A phenylalanine on a helix of RPB7, a subunit of RNA polymerase II, lay in a binding site that stretched across neighbouring strands and loops. The binder was a nanobody, numbered here sequentially along its chain. All structures and binding outcomes were computed, and no affinity measurements support them.

Target sequence: MFYHISLEHEILLHPRYFGPMLSDTVRQMLFTEVEGTCTGKYGFVIAVTTIDDIGSGMVQPGRGFVLYPIKYKAIVFRPFKGEVLDAIVSQVNKIGLFCEIGPMQCFISRHVSRATGLGSRLFFLVF

Starting nanobody: QVQLVESGGGLVQPGRSLRLSCAASGYTLSNYNMAWYRQAPGKQRELVASITRKGFIYYADSVKGRFTISRDNGKNTVYLQMNSLKPEDTAVYYCNVLASDYWGQGTQVTVSS

Co-folded model of the target and the binder:
């Protein structure tokens, strides 16, 4: 299921990126670092929708990197237990099959292949 | 600076359709996640639909099956096709580069008899 939720992330910014484009750089780093990833209990991050706070930077020892705590909102994909999902089969081999559910890649064991589908499309129970 | 210009709003009867357009200048839209928000009088601005640079699409539950977001990278434009319009869809609709300060001026959509 898709949710719009508040999340936090830390960006480590190299000094070469200081300047008038800082805000754009931080946004791009945030997208690159969080989109398509799993963030704890909240599932897969599909897209950042807002950046709510860019905190005070903490200069790190050594090369002058700056750590920025970011508060943001994102659309996340979090399957719940018992949910039936559409999947696209990506690979089949002797131990099972690999499939894609939105941004998420899954493996289904041959022993538990109770998926029902149309062509390359499957429905299966989320554990 | 990035400029976003919405158009296509208007007054329509319930059950009719409208197509909103958001044209951009200053940046190439294909590099960004784009969204439509709306704000009804006295309510908070809400996310209606979004399309990522990779083409992933999200719809709010209230518009699923009725609205379609799309992007024409050749025209640097994002669209919102709104079918089966309801009075509850009455709002100012805004185009936005997700997670940015880049907003359009808004276009009014009014659905009433």
């Amino acid at each position: 299921m898709f949710y719009h939720i508040s999340l936090e992330h830390e960006i480590l910014l190299h000094p070469r990126y200081f300047g008038p484009m800082l805000s754009d750089t931080v946004r791009q780093m945030l997208f690159t670092e969080v989109e398509g990833t799993c963030t704890g209990k909240y599932g897969f991050v599909i897209a950042v929708t807002t950046i709510d706070d860019i905190g005070s930077g903490m200069v790190q020892p050594g090369r002058g990197f700056v750590l920025y705590p970011i508060k943001y909102k994102a659309i996340v994909f979090r399957p719940f237990k018992g949910e039936v999902l559409d999947a696209i089969v990506s690979q089949v081999n002797k131990i099972g099959l690999f499939c894609e559910i939105g941004p998420m890649q899954c493996f289904i064991s041959r022993h538990v292949s109770r998926a029902t589908g149309l062509g390359s499309r499957l429905f299966f129970l989320v554990f | 600076q990035v400029q976003l210009v919405e158009s296509g709003g208007g007054l329509v009867q319930p059950g009719r359709s409208l197509r909103l357009s958001c044209a951009a200048s200053g940046y190439t839209l294909s590099n960004y996640n784009m969204a439509w928000y709306r704000q009804a009088p006295g309510k908070q601005r809400e996310l209606v639909a979004s399309i990522t640079r990779k083409g992933f699409i999200y719809y709010a539950d209230s518009v699923k099956g009725r609205f379609t977001i799309s992007r024409d990278n050749g025209k640097n434009t994002v669209y919102l096709q709104m079918n089966s319009l309801k009075p509850e869809d009455t709002a100012v609709y805004y185009c936005n580069v997700l997670a940015s300060d880049y907003w359009g001026q808004g276009t009014q959509v009014t659905v009433s008899s």

Initially, the binder's CDR3 placed Ala99 against that phenylalanine, Phe31, and Leu98 against the target's Thr49. In CDR2, Phe56 covered the target's Ile46, Gly102 and Pro103, and Tyr58 met its Phe2 and Ile75. Framework Leu47 rested on the target's His4 and Ile75. Every substitution below was in the binder.

The first trial combined Leu98Asn and Ala99Ser, and predicted binding went down. Ala99 had touched the target's Phe31 and Val48 while its backbone hydrogen-bonded to Arg27 and Thr49. The variant could not be placed reliably. Making both CDR3 side chains polar may have spoiled this close fit.

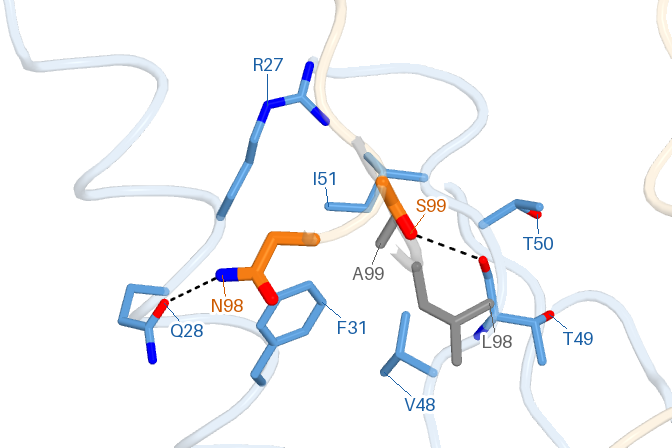
Leu98Asn and Ala99Ser near the target's Phe31 and Thr49, with old side chains gray, new ones orange and target residues blue. Here and below, any dashes link polar atoms that lie close in one sampled model; some don't hold up in repeat predictions, and the text doesn't count them.

Ser50Tyr with Phe56Asn, again on the starting design, was predicted to harm binding. Ser50 had only grazed the target's Ile75, leaving perhaps too little room for tyrosine, while asparagine offered a poor cover for nonpolar Ile46 and Pro103. No dependable complex emerged to distinguish these explanations.

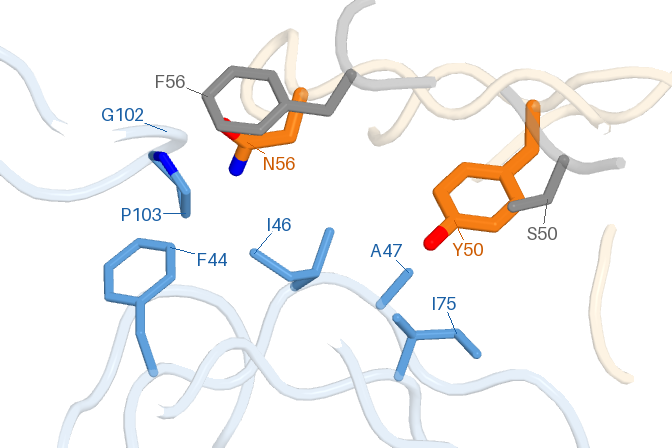
Ser50Tyr and Phe56Asn near the target's Ile46, Ile75 and Pro103.

Owing to Leu98Ile alone, the modelled complex weakened, and its arrangement became uncertain. Isoleucine is as large and hydrophobic as leucine but branches nearer the backbone, so the contact with the target's Thr49 probably depended on shape.

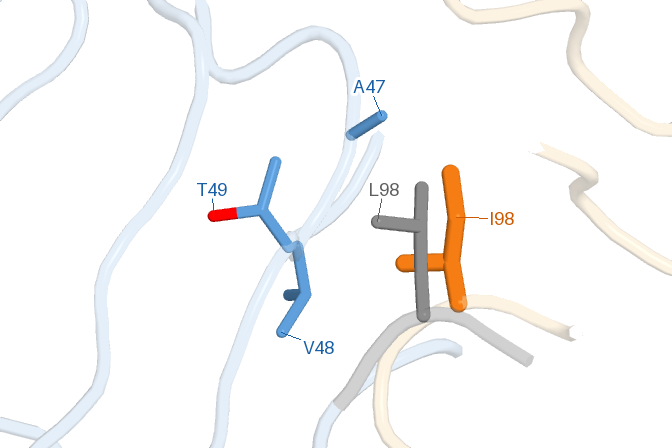
Leu98Ile beside the target's Ala47, Val48 and Thr49.

The Phe56Ala and Tyr58Glu variant was a weaker predicted binder than the starting design and had no trustworthy placement. It removed the rings that had covered the target's Ile46, Pro103, Phe2 and Ile75. A methyl group and a carboxylate were presumably poor partners for so nonpolar a surface.

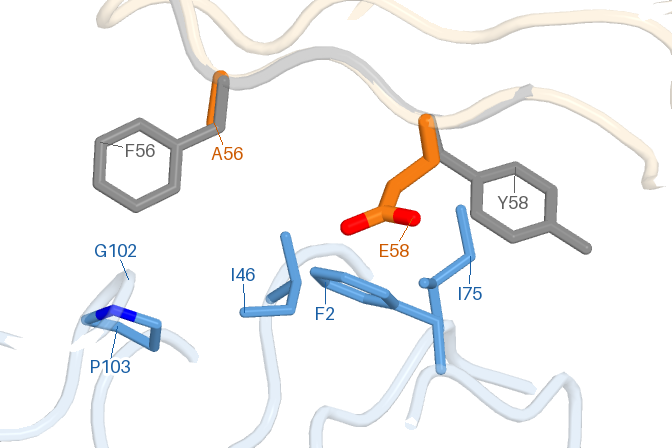
Phe56Ala and Tyr58Glu laid onto the earlier design's pose, near the target's Phe2, Ile46 and Ile75.

For Thr52Ser with Phe56Trp, calculations indicated that complex formation was favored. The binder shifted, and Trp56 retained the target's Ile46 and Pro103 while exchanging Gly102 for Gly36 and Phe44. Position 52, previously brushing the target's Ile46 and Ala47, now brushed only Ile46. The broader ring was a plausible cause, although it was not tested alone. The pair became the best design so far.

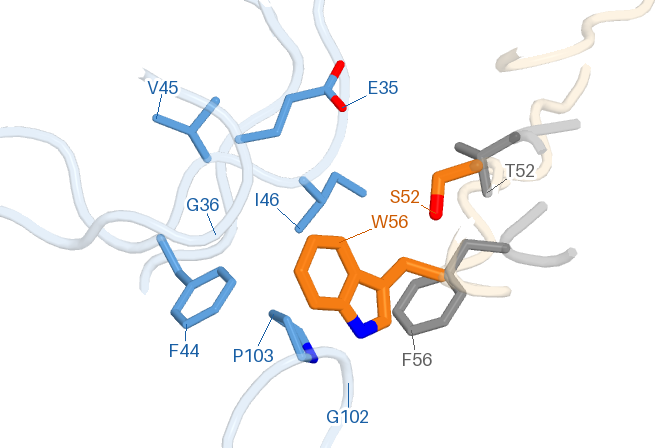
Thr52Ser and Phe56Trp near the target's Gly36, Phe44, Ile46 and Pro103.

Trp56Phe with Ala99Gly rendered this design less potent in predicted binding and left its position unresolved. The smaller ring offered less surface to the target's Ile46 region. Glycine removed the methyl group beside the target's Phe31 and Thr50, and may have loosened the backbone bonded to Thr49.

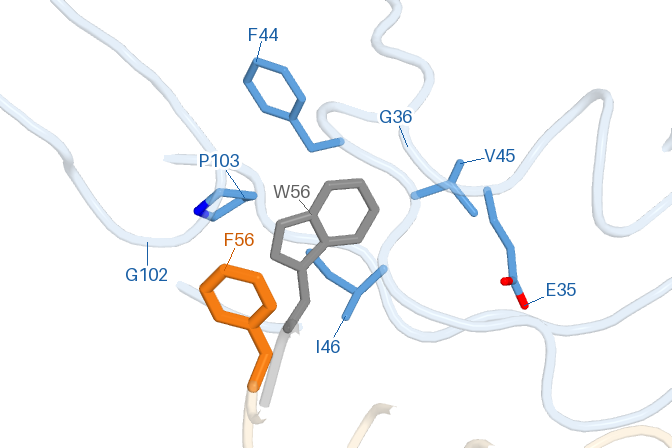
Trp56Phe near the target's Gly36, Phe44 and Ile46.

With Tyr32Asn and Tyr58Glu, the forecast for binding fell. In CDR1, Tyr32 had only skimmed the target's Gln28, whereas Asn32 hydrogen-bonded to Arg27 and Gln28. Glu58 kept the target's Ile75 but lost Phe2, and Trp56 gained Phe2 while leaving Gly36 and Phe44. The new hydrogen bonds apparently did not repay the disturbed aromatic packing.

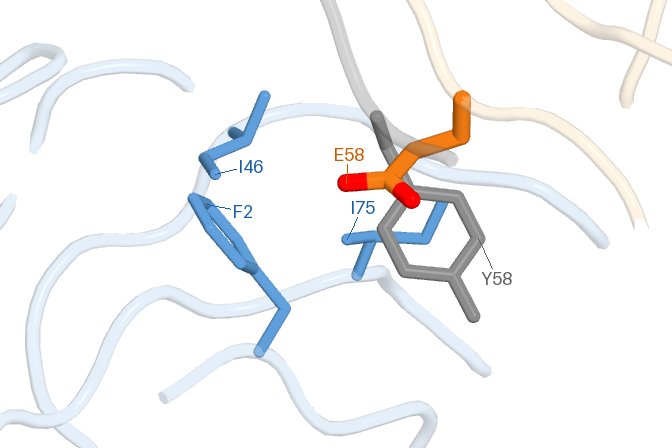
Tyr58Glu beside the target's Phe2, Ile46 and Ile75.

Asn33Glu with Ser100Arg was computed to be very harmful, and no reliable complex was obtained. Asn33 had hydrogen-bonded to the target's Glu35, and Ser100 had lain at the edge of its Arg27. Each substitution therefore put a charge near a like charge, making repulsion a likely explanation.

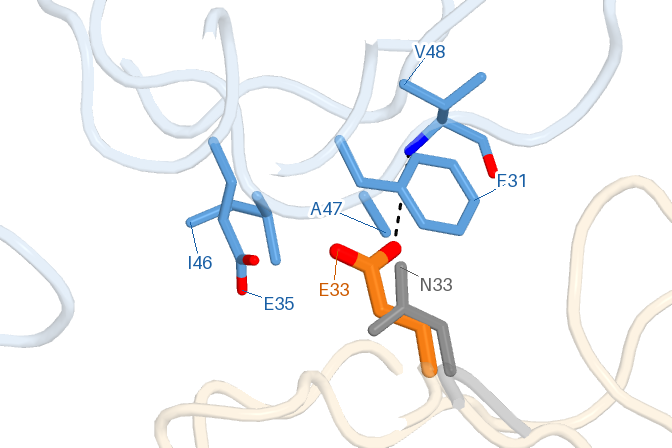
Asn33Glu near the target's Phe31, Glu35 and Val48.

Under Trp56Ile and Ala99Asp, the predicted complex weakened sharply and lost any well-defined arrangement. Isoleucine lacked the flat face that had covered the target's Gly36, Phe44, Ile46 and Pro103. Aspartate brought a charge beside its Phe31, where shedding water would probably be costly.

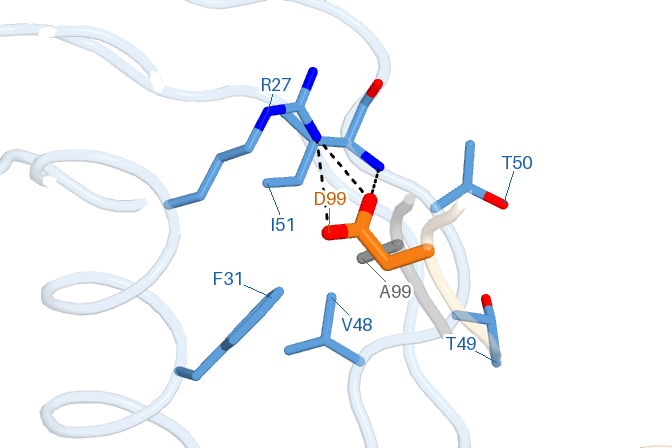
Ala99Asp near the target's Arg27, Phe31 and Thr49.

The Trp56Phe and Tyr58Phe variant was a weaker predicted binder than the best design so far. Phe58 preserved the contacts with the target's Phe2 and Ile75, while Phe56 returned to Ile46, Gly102 and Pro103, giving up Gly36 and Phe44. This pointed toward the smaller ring, though the missing hydroxyl at 58 could also have mattered.

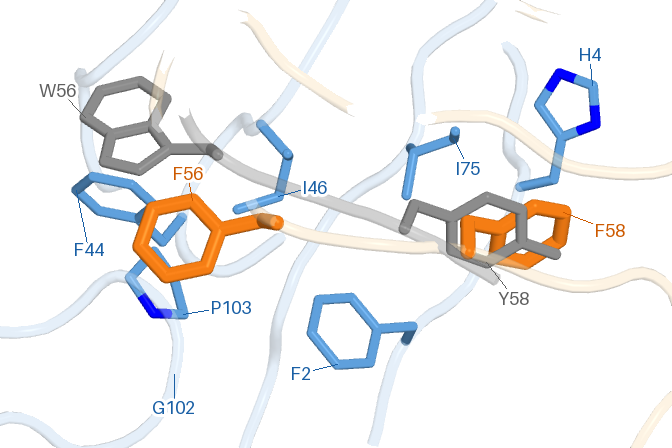
Trp56Phe and Tyr58Phe near the target's Phe2, Ile46, Ile75 and Pro103.

For Arg53His with Ala99Tyr, calculations indicated that complex formation was strongly disfavored, with no credible placement. Arg53, in CDR2, had formed a salt bridge with the target's Glu35, which the shorter, mostly neutral histidine was unlikely to maintain. Tyrosine may also have overfilled the space beside the target's Phe31 and Thr50.

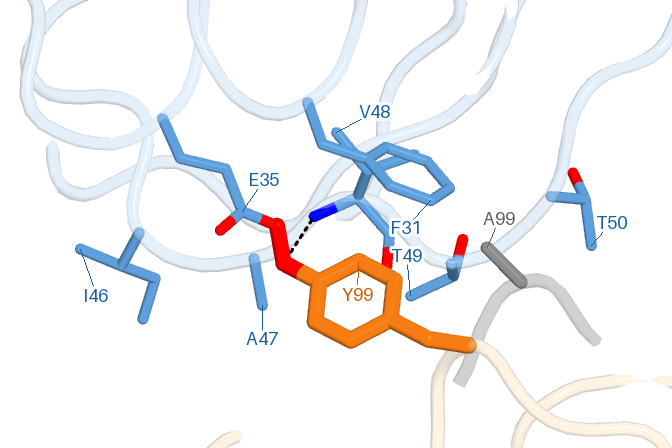
Ala99Tyr near the target's Phe31, Thr49 and Thr50.

Ala99Asn left the binder about equally potent in predicted binding. Asparagine kept the backbone hydrogen bond to the target's Thr49, traded Phe31 and Thr50 for Arg27 and Val48, and hydrogen-bonded to the Arg27 backbone. Position 99 could thus accept a modest polar side chain, perhaps because it found a partner. The best design so far retained alanine.

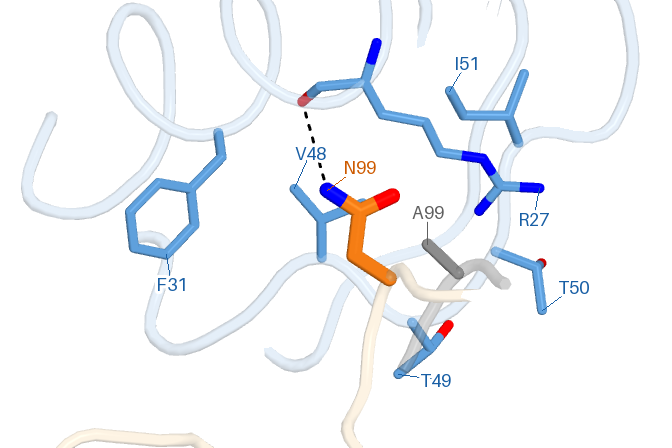
Ala99Asn among the target's Arg27, Phe31, Val48 and Thr49.

With Leu29Ile and Ser30Arg, predicted binding went up. Neither CDR1 position touched the target steadily, before or after. Nearby, however, the binder's Asn31 gained a backbone hydrogen bond to the target's Gln28, and Tyr32 bonded to its Asp24. Trp56 left the target's Phe44 and bonded to the Gly102 backbone. The effect seemed indirect, possibly a reshaping of the loop, and both substitutions were carried forward.

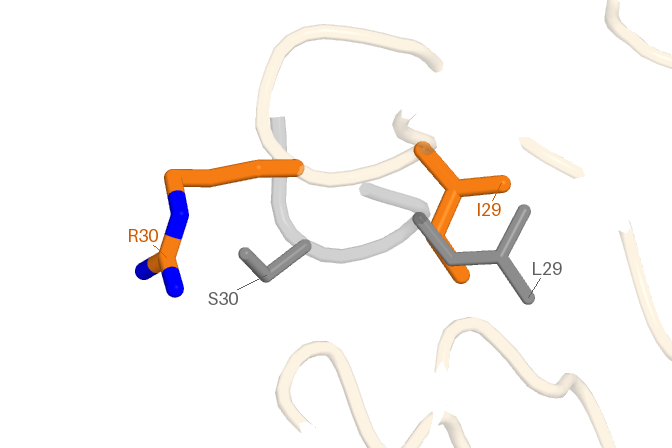
Leu29Ile and Ser30Arg, with no target residue close enough to be drawn.

Tyr32Phe with Asn33Asp was detrimental to modelled binding. Tyr32 had bonded to the target's Asp24 and leaned on Gln28 and Phe31, but phenylalanine, lacking the hydroxyl, merely grazed Gln28. Asp33 replaced a hydrogen bond to the target's Glu35 with a like charge. The binder's Asn31 and Arg53 also lost hydrogen bonds, suggesting that the disruption spread.

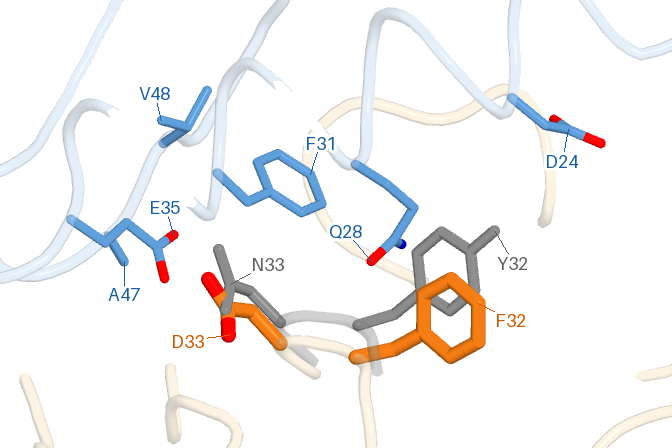
Tyr32Phe and Asn33Asp near the target's Asp24, Gln28 and Glu35.

Owing to Leu98Val, the predicted complex weakened greatly and could no longer be positioned with confidence. Valine branches early, like isoleucine, and is shorter as well. Together, these single substitutions suggested that leucine's reach and shape suited the surface at the target's Thr49.

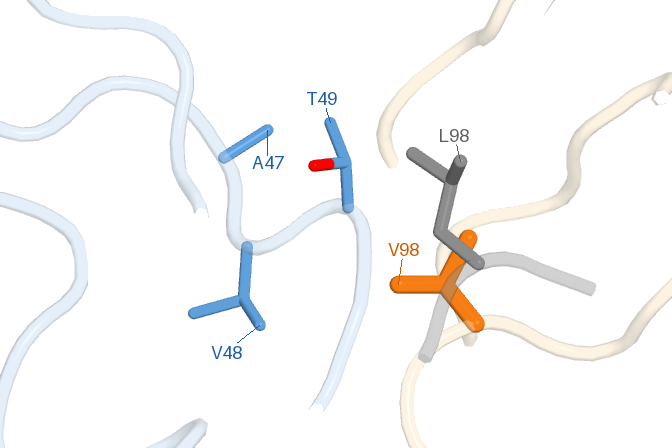
Leu98Val beside the target's Ala47, Val48 and Thr49.

The Ser100Thr variant was a stronger predicted binder than the best design so far. Serine had made no steady target contact in that design, whereas threonine rested against the target's Arg27. Its extra methyl group probably supplied packing without adding charge, and the substitution was kept.

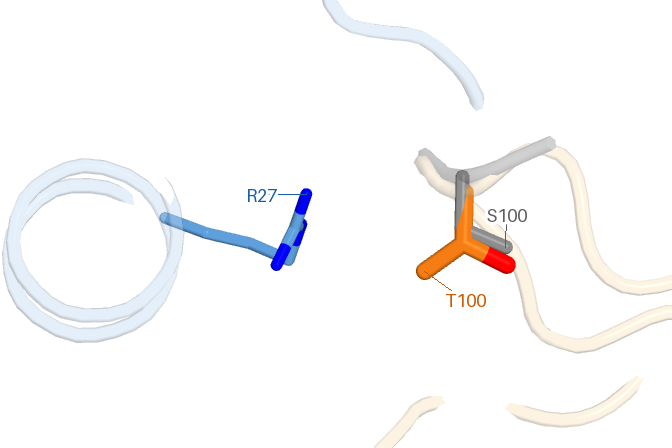
Ser100Thr beside the target's Arg27.

This variant was the best overall, carrying Leu29Ile, Ser30Arg, Thr52Ser, Phe56Trp and Ser100Thr. It was predicted to bind far better than the starting design, although confidence in its interface was only moderate.

Final nanobody: QVQLVESGGGLVQPGRSLRLSCAASGYTIRNYNMAWYRQAPGKQRELVASISRKGWIYYADSVKGRFTISRDNGKNTVYLQMNSLKPEDTAVYYCNVLATDYWGQGTQVTVSS

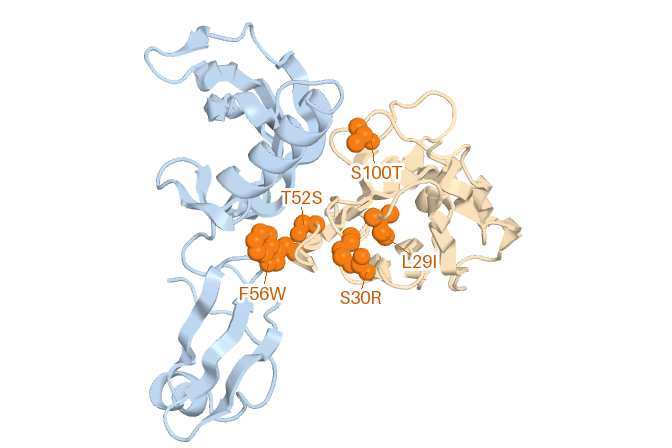
The final complex, with the target pale blue, the binder pale orange and side chains that differ from the start as orange spheres.

The predictions favored aromatic cover for the target's nonpolar surface: tryptophan at binder position 56 over Ile46, Gly102 and Pro103, and tyrosine at 58 over Phe2 and Ile75. Around the target's acidic residues they favored hydrogen-bond donors, with Tyr32 facing Asp24, and Asn33 and positively charged Arg53 facing Glu35. Most of these preferences rested on paired substitutions, as did the apparently indirect benefit of the binder's Ile29 and Arg30.

Single substitutions gave clearer guidance in CDR3. There the predictions favored leucine at 98 against the target's Thr49, alanine or asparagine at 99 with its backbone bonded to Thr49, and threonine at 100 against Arg27. They argued against early-branching side chains at 98 and, less directly, against smaller side chains at 56, bulk or charge at 99, acids at 33 or 58, and a positive charge facing the target's Arg27.